# Designing a nanobody against a Ruegeria pomeroyi methyltransferase domain protein

The target was a methyltransferase type 12 domain-containing protein from Ruegeria pomeroyi.

Target sequence: MSETRDCPVLRGYAAAAEALYAVWEGLSSEAVLAPVLADLPAEPGRCLDLGAGSGRDAAWLSGRAHRVWAAEPVAEFRAAGRRLHAAAAITWVDDSLPDLARVRALGLRFDLILAIGVFHHLTPTAQQQGLSAALALLSARGRMILSLRHGPTPPTRPGHPVDTDALVATALEQGVQVRRLIRDHPSLLPDNRAAGVRRDWLCLSRE

Starting nanobody, numbered sequentially along the chain: DVQLVESGGGLVQPGGSLRLSCAASESISSILLLAWYRQGPGEQRELVAVILSSGKAQYADSVKGRFTISRDNAKNMVYLLMSNLRPEDTAVYYCNRLYYEPWGQGTQVTVSS

The predicted pose of the binder on its target:
């Protein structure tokens, strides 16, 4: 069992689940992914959404003809996602970073992997392990897109510092290229922006 | 804020060699990722090479086998050794931390007979 499955972060998410996904579902994937829309694959393929939450982005990708797997360890989010996006073709997996044991057991490679606002809940060691595990799941022309949160987190859902340069270095050591890096992008949500939450957008590619 | 100042550009014939230098205002030993970029006339700035603190480097396909990035942490220097230069290598070359702002003035490299 991975360290993240037993940590207070998952309990905090579960305790606030309805309030959280009400906010997330109020945002469009186009608005959230705006900084990196050009980095999405041009053609339909297999997509993996790590920490998919209530499935907003997974459903959006499904609507764009992708085959989508949504890895989400919080049962309340998976249940909400199945209800809210019942028409979307999403395969839900009870799995989490850093190990991705159940996703790895599928024997699949992905043309797109998303990790939007997830890595800051991992310890620095788990961030490294999780990145390496995800990169190993990329297809030959696969891309990984990360949103890396910097700034304060609620005490009930604690975060860790994210060292974007350390993650980039790990990807480069493994022969994965940096396609795009946008630093210190403002948060879309006003309260987060006022609190000083900033995001790096990192797009990685095997090609 | 570390400042990075490029130098060593100039006019060179096709097939020639040139070494660009990048002087940092502060220690670079803790900087994991340093890079050279270039911007040709009317083109977007492109990543040419990146070097990790470990010394491992990655190169754009257009320059692999011809260019070598290196770093000297003791002297706070980053270098780009360019060999077998071609007219299409003509550009302003920039040194920076990977995808950081602001950019320096750069150094002009012109490959022409």
């Amino acid at each position: 069992m991975s360290e993240t499955r037993d940590c207070p972060v998952l309990r905090g998410y579960a305790a606030a689940a309805e309030a959280l996904y009400a906010v997330w579902e109020g945002l469009s994937s186009e608005a959230v992914l705006a900084p990196v829309l050009a980095d999405l694959p041009a053609e339909p393929g297999r997509c993996l959404d790590l920490g998919a939450g209530s499935g907003r982005d997974a459903a959006w990708l499904s609507g764009r003809a992708h085959r989508v797997w949504a890895a989400e360890p919080v049962a309340e989010f998976r249940a909400a996602g199945r209800r809210l996006h019942a028409a979307a073709a999403i395969t839900w997996v009870d799995d989490s970073l850093p190990d991705l044991a159940r996703v790895r057991a599928l024997g699949l490679r992905f043309d797109l992997i998303l990790a939007i606002g997830v890595f800051h809940h991992l310890t620095p060691t788990a961030q490294q392990q999780g990145l390496s595990a995800a990169l190993a799941l990329l297809s030959a022309r696969g891309r990984m897109i990360l949103s890396l949160r910097h700034g304060p987190t609620p005490p009930t859902r604690p975060g860790h510092p994210v060292d974007t340069d350390a993650l980039v270095a790990t990807a480069l050591e493994q022969g994965v290229q940096v396609r795009r890096l946008i630093r210190d992008h403002p948060s879309l949500l006003p309260d987060n922006r006022a609190a000083g939450v900033r995001r790096d957008w990192l797009c990685l590619s095997r090609e | 804020d570390v400042q990075l100042v490029e130098s060593g550009g100039g006019l060179v014939q096709p097939g020639g060699s040139l070494r660009l230098s990048c002087a940092a205002s502060e220690s670079i030993s803790s900087i994991l990722l340093l890079a050279w970029y270039r911007q040709g006339p009317g083109e977007q700035r492109e990543l040419v090479a990146v070097i990790l603190s470990s010394g491992k480097a990655q190169y754009a396909d257009s320059v692999k086998g011809r260019f070598t990035i290196s770093r000297d942490n003791a002297k706070n220097m980053v270098y780009l050794l360019m060999s077998n230069l071609r007219p299409e290598d003509t550009a302003v070359y920039y040194c920076n931390r990977l995808y950081y702002e602001p950019w320096g003035q750069g150094t002009q490299v012109t490959v022409s007979s």

All structures and binding changes were computed, not measured, and reflect how a prediction model rated each variant's interface.

## CDR2, CDR3 and the target helix

The first candidate changed Lys56 to Tyr in CDR2 and Tyr100 to Arg in CDR3, and it ranked far higher than the starting design. Lys56 had formed a salt bridge with Glu173 of the target helix. Tyr56 instead lay against Leu172 and Glu173 and hydrogen bonded to the Leu172 backbone. Arg100 stayed against target Arg183, trading the tyrosine's hydrogen bond for a close like charge, but gained a salt bridge to target Asp165.

Meanwhile, binder Arg97 lost its own bridge to Asp165, and binder Ser54 its hydrogen bond to Glu173. The gain could not be assigned to either change alone, and both passed into the new parent, the design on which further changes were made.

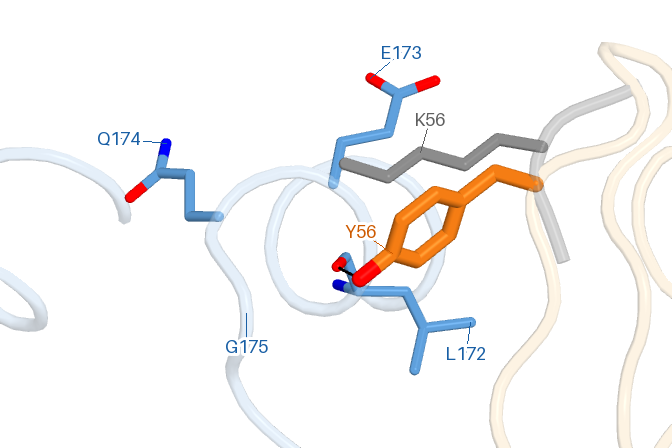
Lys56 to Tyr near target Leu172 and Glu173, with the old side chain gray, the new one orange and target residues blue. Each close-up shows one of several predicted models, with close polar atoms joined by dashes; some don't hold up in repeat predictions, and the text doesn't count them.

Changing Leu33 to Thr in CDR1 together with Leu52 to Pro in CDR2 was predicted to impair binding severely. Leu33 had rested on target Asp165 and Val168, whereas threonine only grazed the helix. Pro52 touched target Leu172 in place of Ala169 and Glu173, and binder Tyr56 lost its hold on Leu172. The shorter side chains probably covered the helix less well, and the parent was kept.

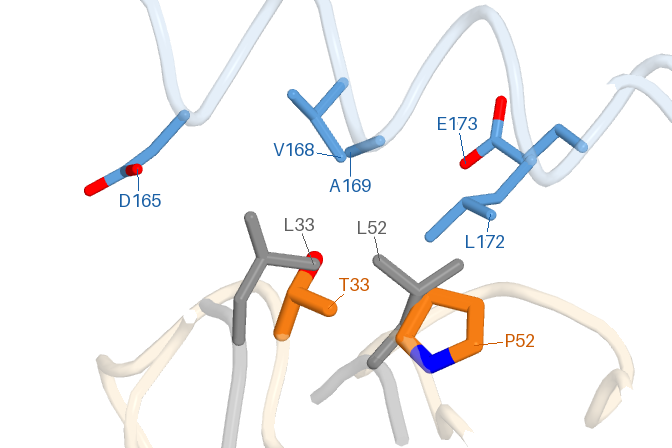
Leu33 to Thr and Leu52 to Pro, with target Asp165, Val168, Ala169, Leu172 and Glu173.

With Leu52 to Ile alone, the candidate ranked level with the parent. Isoleucine kept the contacts with target Ala169 and Glu173 and added Leu172, while binder Leu98 lost touch with target Leu181. Either hydrophobic isomer appeared to fit, and Leu52 stayed.

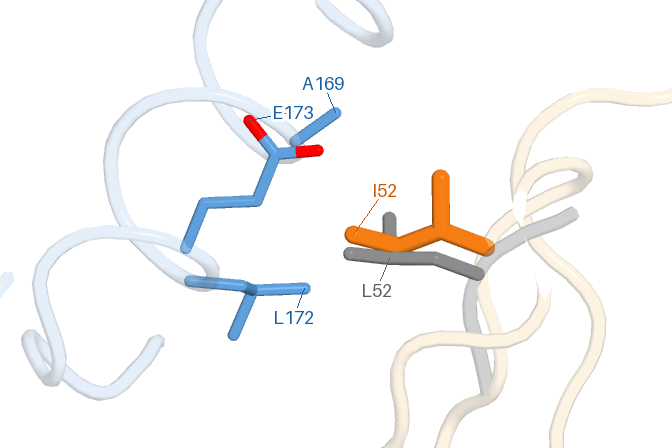
Leu52 to Ile beside target Ala169, Leu172 and Glu173.

## CDR1 and CDR3 between helix and strand

The next candidate combined Leu33 to Tyr with Leu98 to Gln in CDR3 and scored far below the parent. Both leucines had touched target Val168, and Leu98 had also reached Leu181. The variant could not be placed reliably on the target, so its contacts offered no explanation. Added bulk at 33 or polarity at 98 may have disturbed this hydrophobic patch, and neither change was kept.

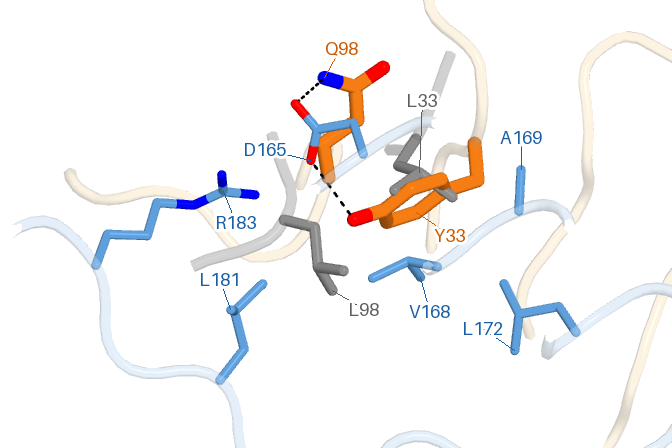
Leu33 to Tyr and Leu98 to Gln, with target Asp165, Val168, Leu181 and Arg183.

Leu98 to Met was predicted to improve binding. The backbone hydrogen bond to target Arg183 survived, while side-chain packing shifted from Val168 and Leu181 to Val178 on the target strand. Methionine is hydrophobic but unbranched and flexible, which may have let it settle where leucine could not. This candidate became the parent.

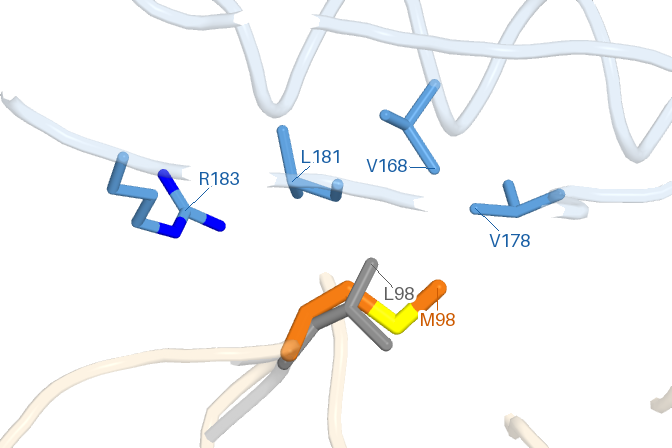
Leu98 to Met among target Val168, Val178, Leu181 and Arg183.

Pairing Leu33 to Tyr with Tyr99 to Met in CDR3 gave a candidate that ranked far lower. Tyr33 retained leucine's contacts with target Asp165, Val168 and Ala169 and added a hydrogen bond to Asp165. Met99 lay on target Leu181 as tyrosine had. These contacts did not explain the loss, although both candidates carrying Tyr33 had now fared badly. The pair was discarded.

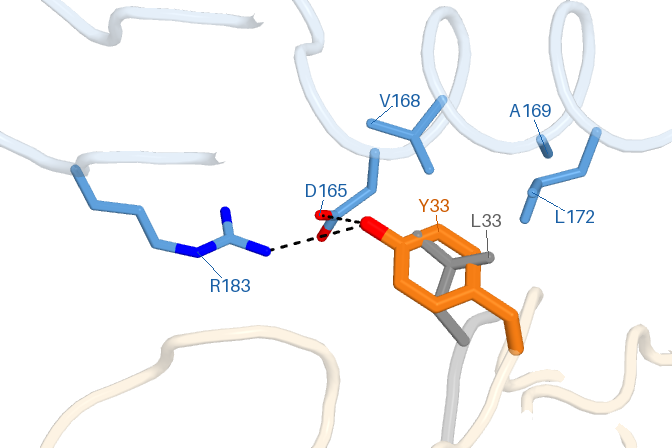
Leu33 to Tyr facing target Asp165, Val168 and Ala169.

## Around target Asp165 and Leu172

A candidate with Val50 to Ile in CDR2 and Arg97 to Glu in CDR3 scored far below the parent. Ile50 kept valine's contact with target Leu172 and added Val178. Arg97 had only brushed target Arg183, but Glu97 put a negative charge near target Asp165. Repulsion was a plausible cause, though crowding by isoleucine could not be excluded. Neither change was carried forward.

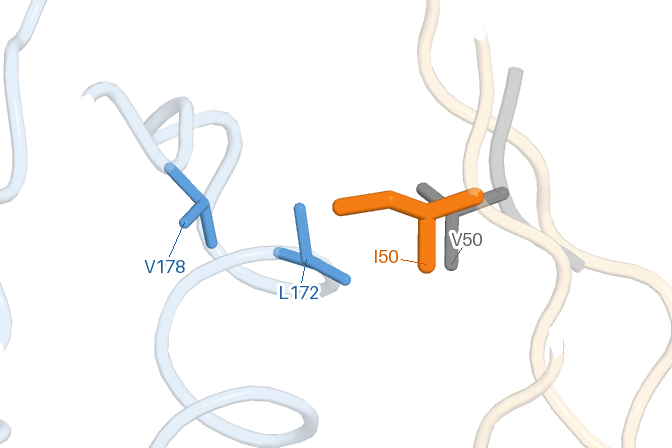
Val50 to Ile next to target Leu172 and Val178.

The conservative change Arg97 to Lys also ranked lower. Both side chains made only marginal contact with target Arg183, so direct contacts did not account for the difference. Positive charge alone was evidently insufficient, and Arg97, which may help to shape the loop, was retained.

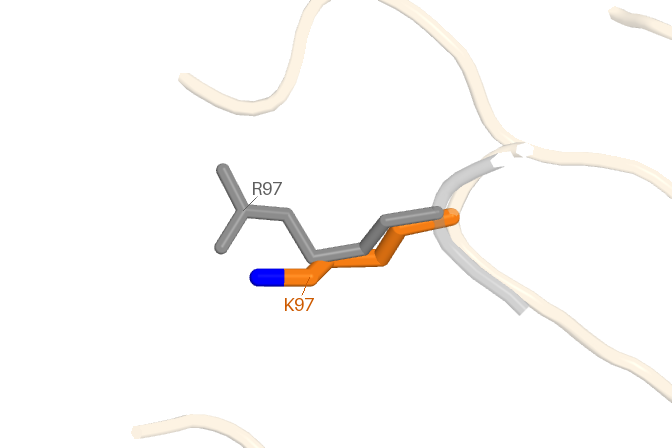
Arg97 to Lys, with no target residue close enough to be drawn.

Reverting Arg100 to Tyr was predicted to impair binding. Tyrosine still lay against target Arg183 and removed the like-charge pairing, but it offered Asp165 a neutral hydrogen bond in place of a salt bridge. This isolated one of the first candidate's changes and suggested that pairing with the aspartate outweighed any repulsion between the arginines. Arg100 remained.

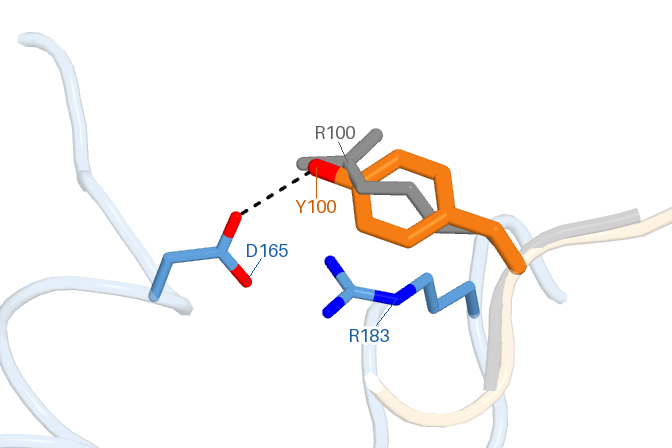
Arg100 to Tyr with target Asp165 and Arg183.

## The helix end and the target strand

When Tyr56 was changed to Phe, the candidate scored above the parent. Removing the hydroxyl eliminated the hydrogen bond to the backbone of target Leu172, but the ring still covered Leu172 and Glu173. A hydroxyl gives up contact with water on entering an interface, and this bond may not have repaid that cost. Phe56 joined Met98 and Arg100 in the new parent.

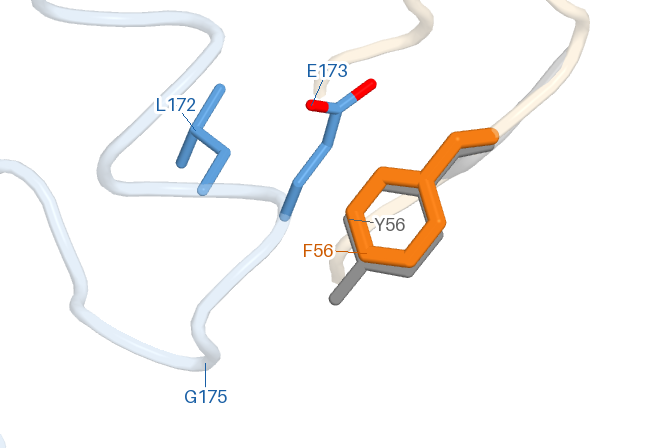
Tyr56 to Phe near target Leu172, Glu173 and Gly175.

Tyr99 to Val left predicted binding essentially unchanged. The much smaller valine preserved both the packing on target Leu181 and the backbone hydrogen bond to Arg183. Elsewhere, binder Gln58 gained contact with target Leu172, and binder Asp61 hydrogen bonded to target Gln177. The aromatic ring seemed dispensable, but with nothing gained the parent stood.

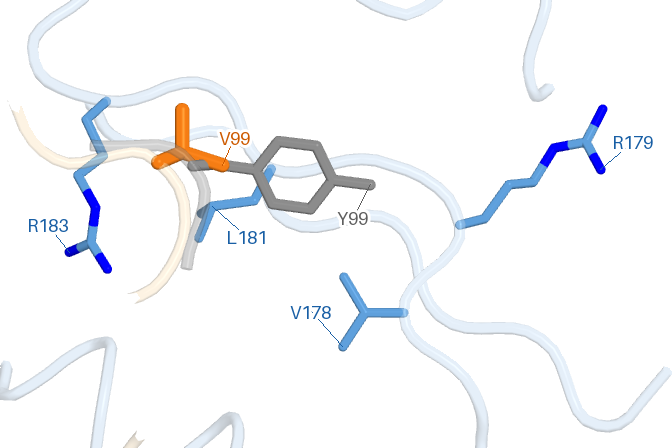
Tyr99 to Val beside target Val178, Arg179, Leu181 and Arg183.

Tyr99 to Gln likewise scored on a par with the parent and was not adopted. Glutamine made the same contacts with target Leu181 and Arg183, and the same additions appeared at binder Gln58 and Asp61. Since aromatic, aliphatic and polar residues all served, position 99 probably contributed mainly through its backbone.

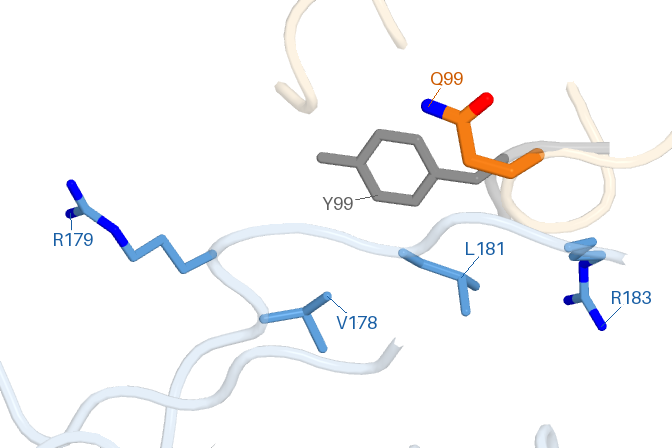
Tyr99 to Gln beside target Val178, Arg179, Leu181 and Arg183.

## CDR1 on the helix face

Leu33 to Arg ranked far below the parent and was dropped. Leucine had covered target Asp165, Val168 and Ala169, whereas the arginine variant yielded no trustworthy binding geometry. Although arginine could in principle pair with the aspartate, a long, charged side chain probably suited the neighboring valine and alanine poorly.

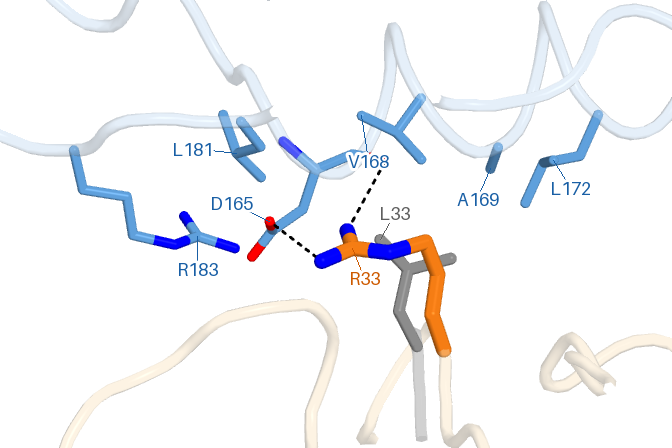
Leu33 to Arg, with target Asp165, Val168 and Ala169.

For Leu33 to Gly, the prediction was a large loss of binding. With no side chain, position 33 kept no consistent contact with the target. Binder Met98 also left target Val178 for Asp165 and Val168, perhaps moving into the vacated space. Together with the threonine, tyrosine and arginine candidates, this suggested a site suited to a medium-sized hydrophobic residue. Leu33 stayed.

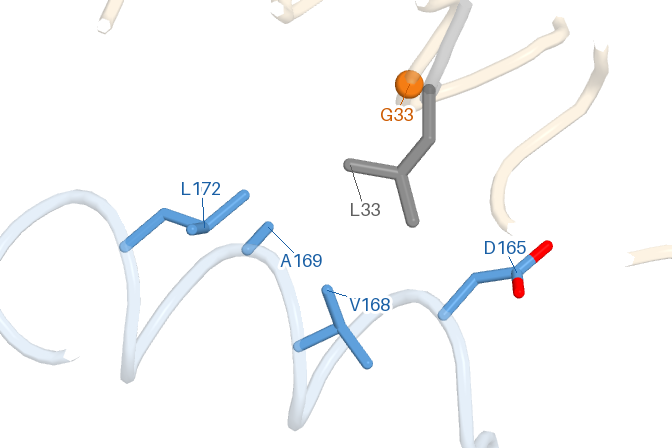
Leu33 to Gly opposite target Asp165, Val168, Ala169 and Leu172.

## CDR2 and CDR3 across the site

Combining Leu52 to Ile with Met98 to Leu produced a candidate that ranked lower and was set aside. Ile52 again added contact with target Leu172. Leu98 kept the backbone hydrogen bond to target Arg183 but lost methionine's packing on Val178. Because Ile52 alone had been neutral and Met98 alone favorable, the reversion at 98 was the likelier cause.

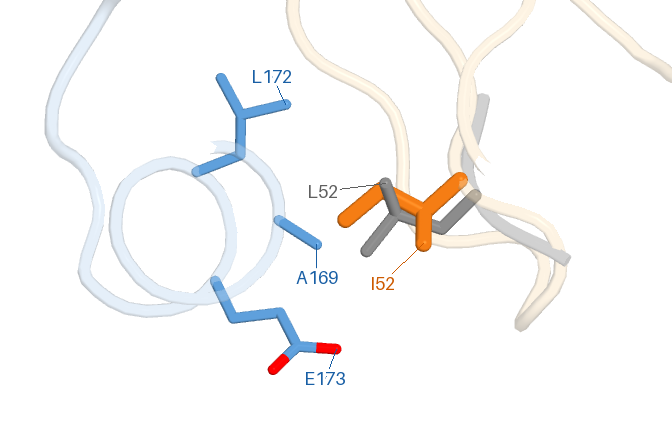
Leu52 to Ile with target Ala169, Leu172 and Glu173.

Arg100 to Tyr, now in the parent carrying Phe56, scored below that parent. Tyrosine hydrogen bonded to target Asp165 and lay against both Asp165 and Arg183, but this apparently did not replace the salt bridge. The preference for arginine thus held in both backgrounds, and it was kept.

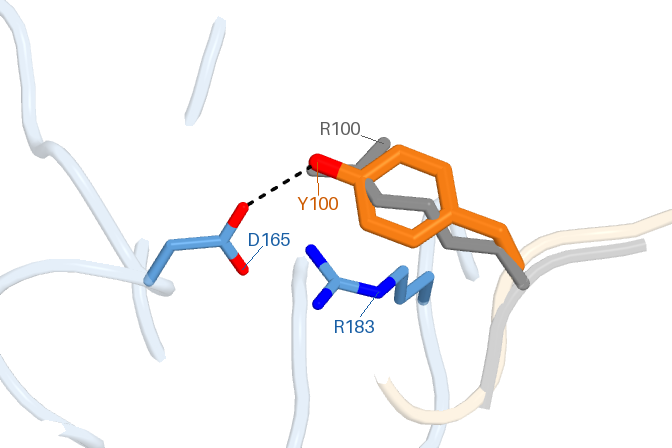
Arg100 to Tyr in the Phe56 background, with target Asp165 and Arg183.

Changing Gln58 to Gly in CDR2 was predicted to impair binding sharply. Glutamine had hydrogen bonded to the backbone of target Val176, in the loop after the helix, and rested against Gln177. Glycine sustained neither contact and may also have loosened CDR2. Gln58, which seemed to secure this edge of the site, was retained.

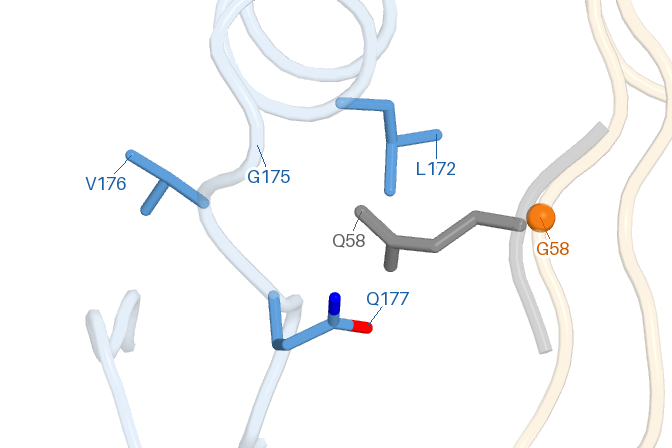
Gln58 to Gly near target Leu172, Gly175, Val176 and Gln177.

With Phe56 to Met, the candidate ranked lower, and the parent was kept. Methionine touched the same target residues, Leu172 and Glu173, so the difference presumably lay in the quality of the packing. A flat, rigid ring may cover the helix end better than a flexible chain.

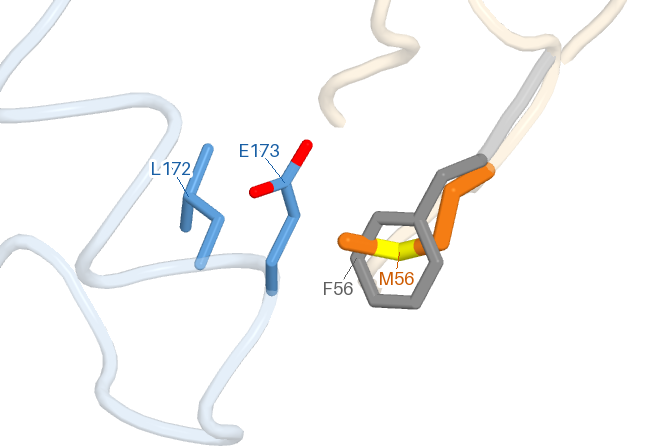
Phe56 to Met against target Leu172 and Glu173.

## What the target wants from a binder

The best design carried Lys56 to Phe, Leu98 to Met and Tyr100 to Arg. It ranked far above the starting nanobody, and its interface was predicted with confidence.

Final sequence: DVQLVESGGGLVQPGGSLRLSCAASESISSILLLAWYRQGPGEQRELVAVILSSGFAQYADSVKGRFTISRDNAKNMVYLLMSNLRPEDTAVYYCNRMYREPWGQGTQVTVSS

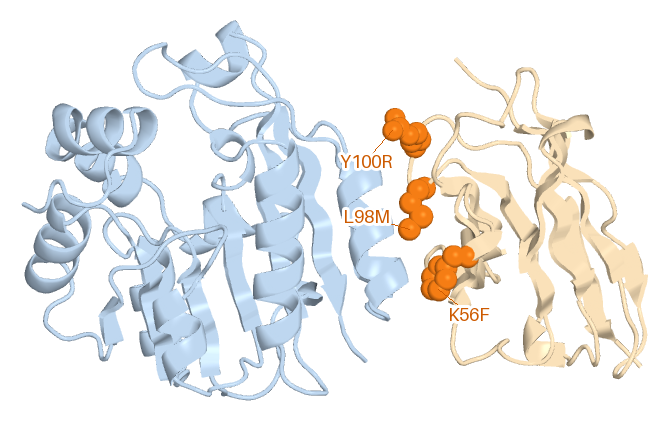
The final complex, with the target pale blue, the binder pale orange and side chains that differ from the start as orange spheres.

The predictions favored hydrophobic coverage of the target helix from Asp165 to Glu173, supplied by binder Leu32, Leu33, Val50, Leu52 and Phe56. Position 33 did best with leucine, position 52 accepted leucine or isoleucine, and position 56 preferred an aromatic ring without a hydroxyl. On the target strand, methionine at binder position 98 was favored for reaching Val178.

The favored polar contacts were a salt bridge from binder Arg100 to target Asp165, a hydrogen bond from binder Gln58 to the target Val176 backbone, and hydrogen bonds from the backbone at 98 and 99 to target Arg183. Position 99 tolerated tyrosine, valine or glutamine, whereas position 97 did best with arginine despite little direct contact.

The predictions argued against small, bulky or charged replacements at 33, glycine at 58, lysine at 97 and tyrosine at 100. Proline at 52, glutamate at 97 and glutamine at 98 were also suspect, though each was tested only alongside another change.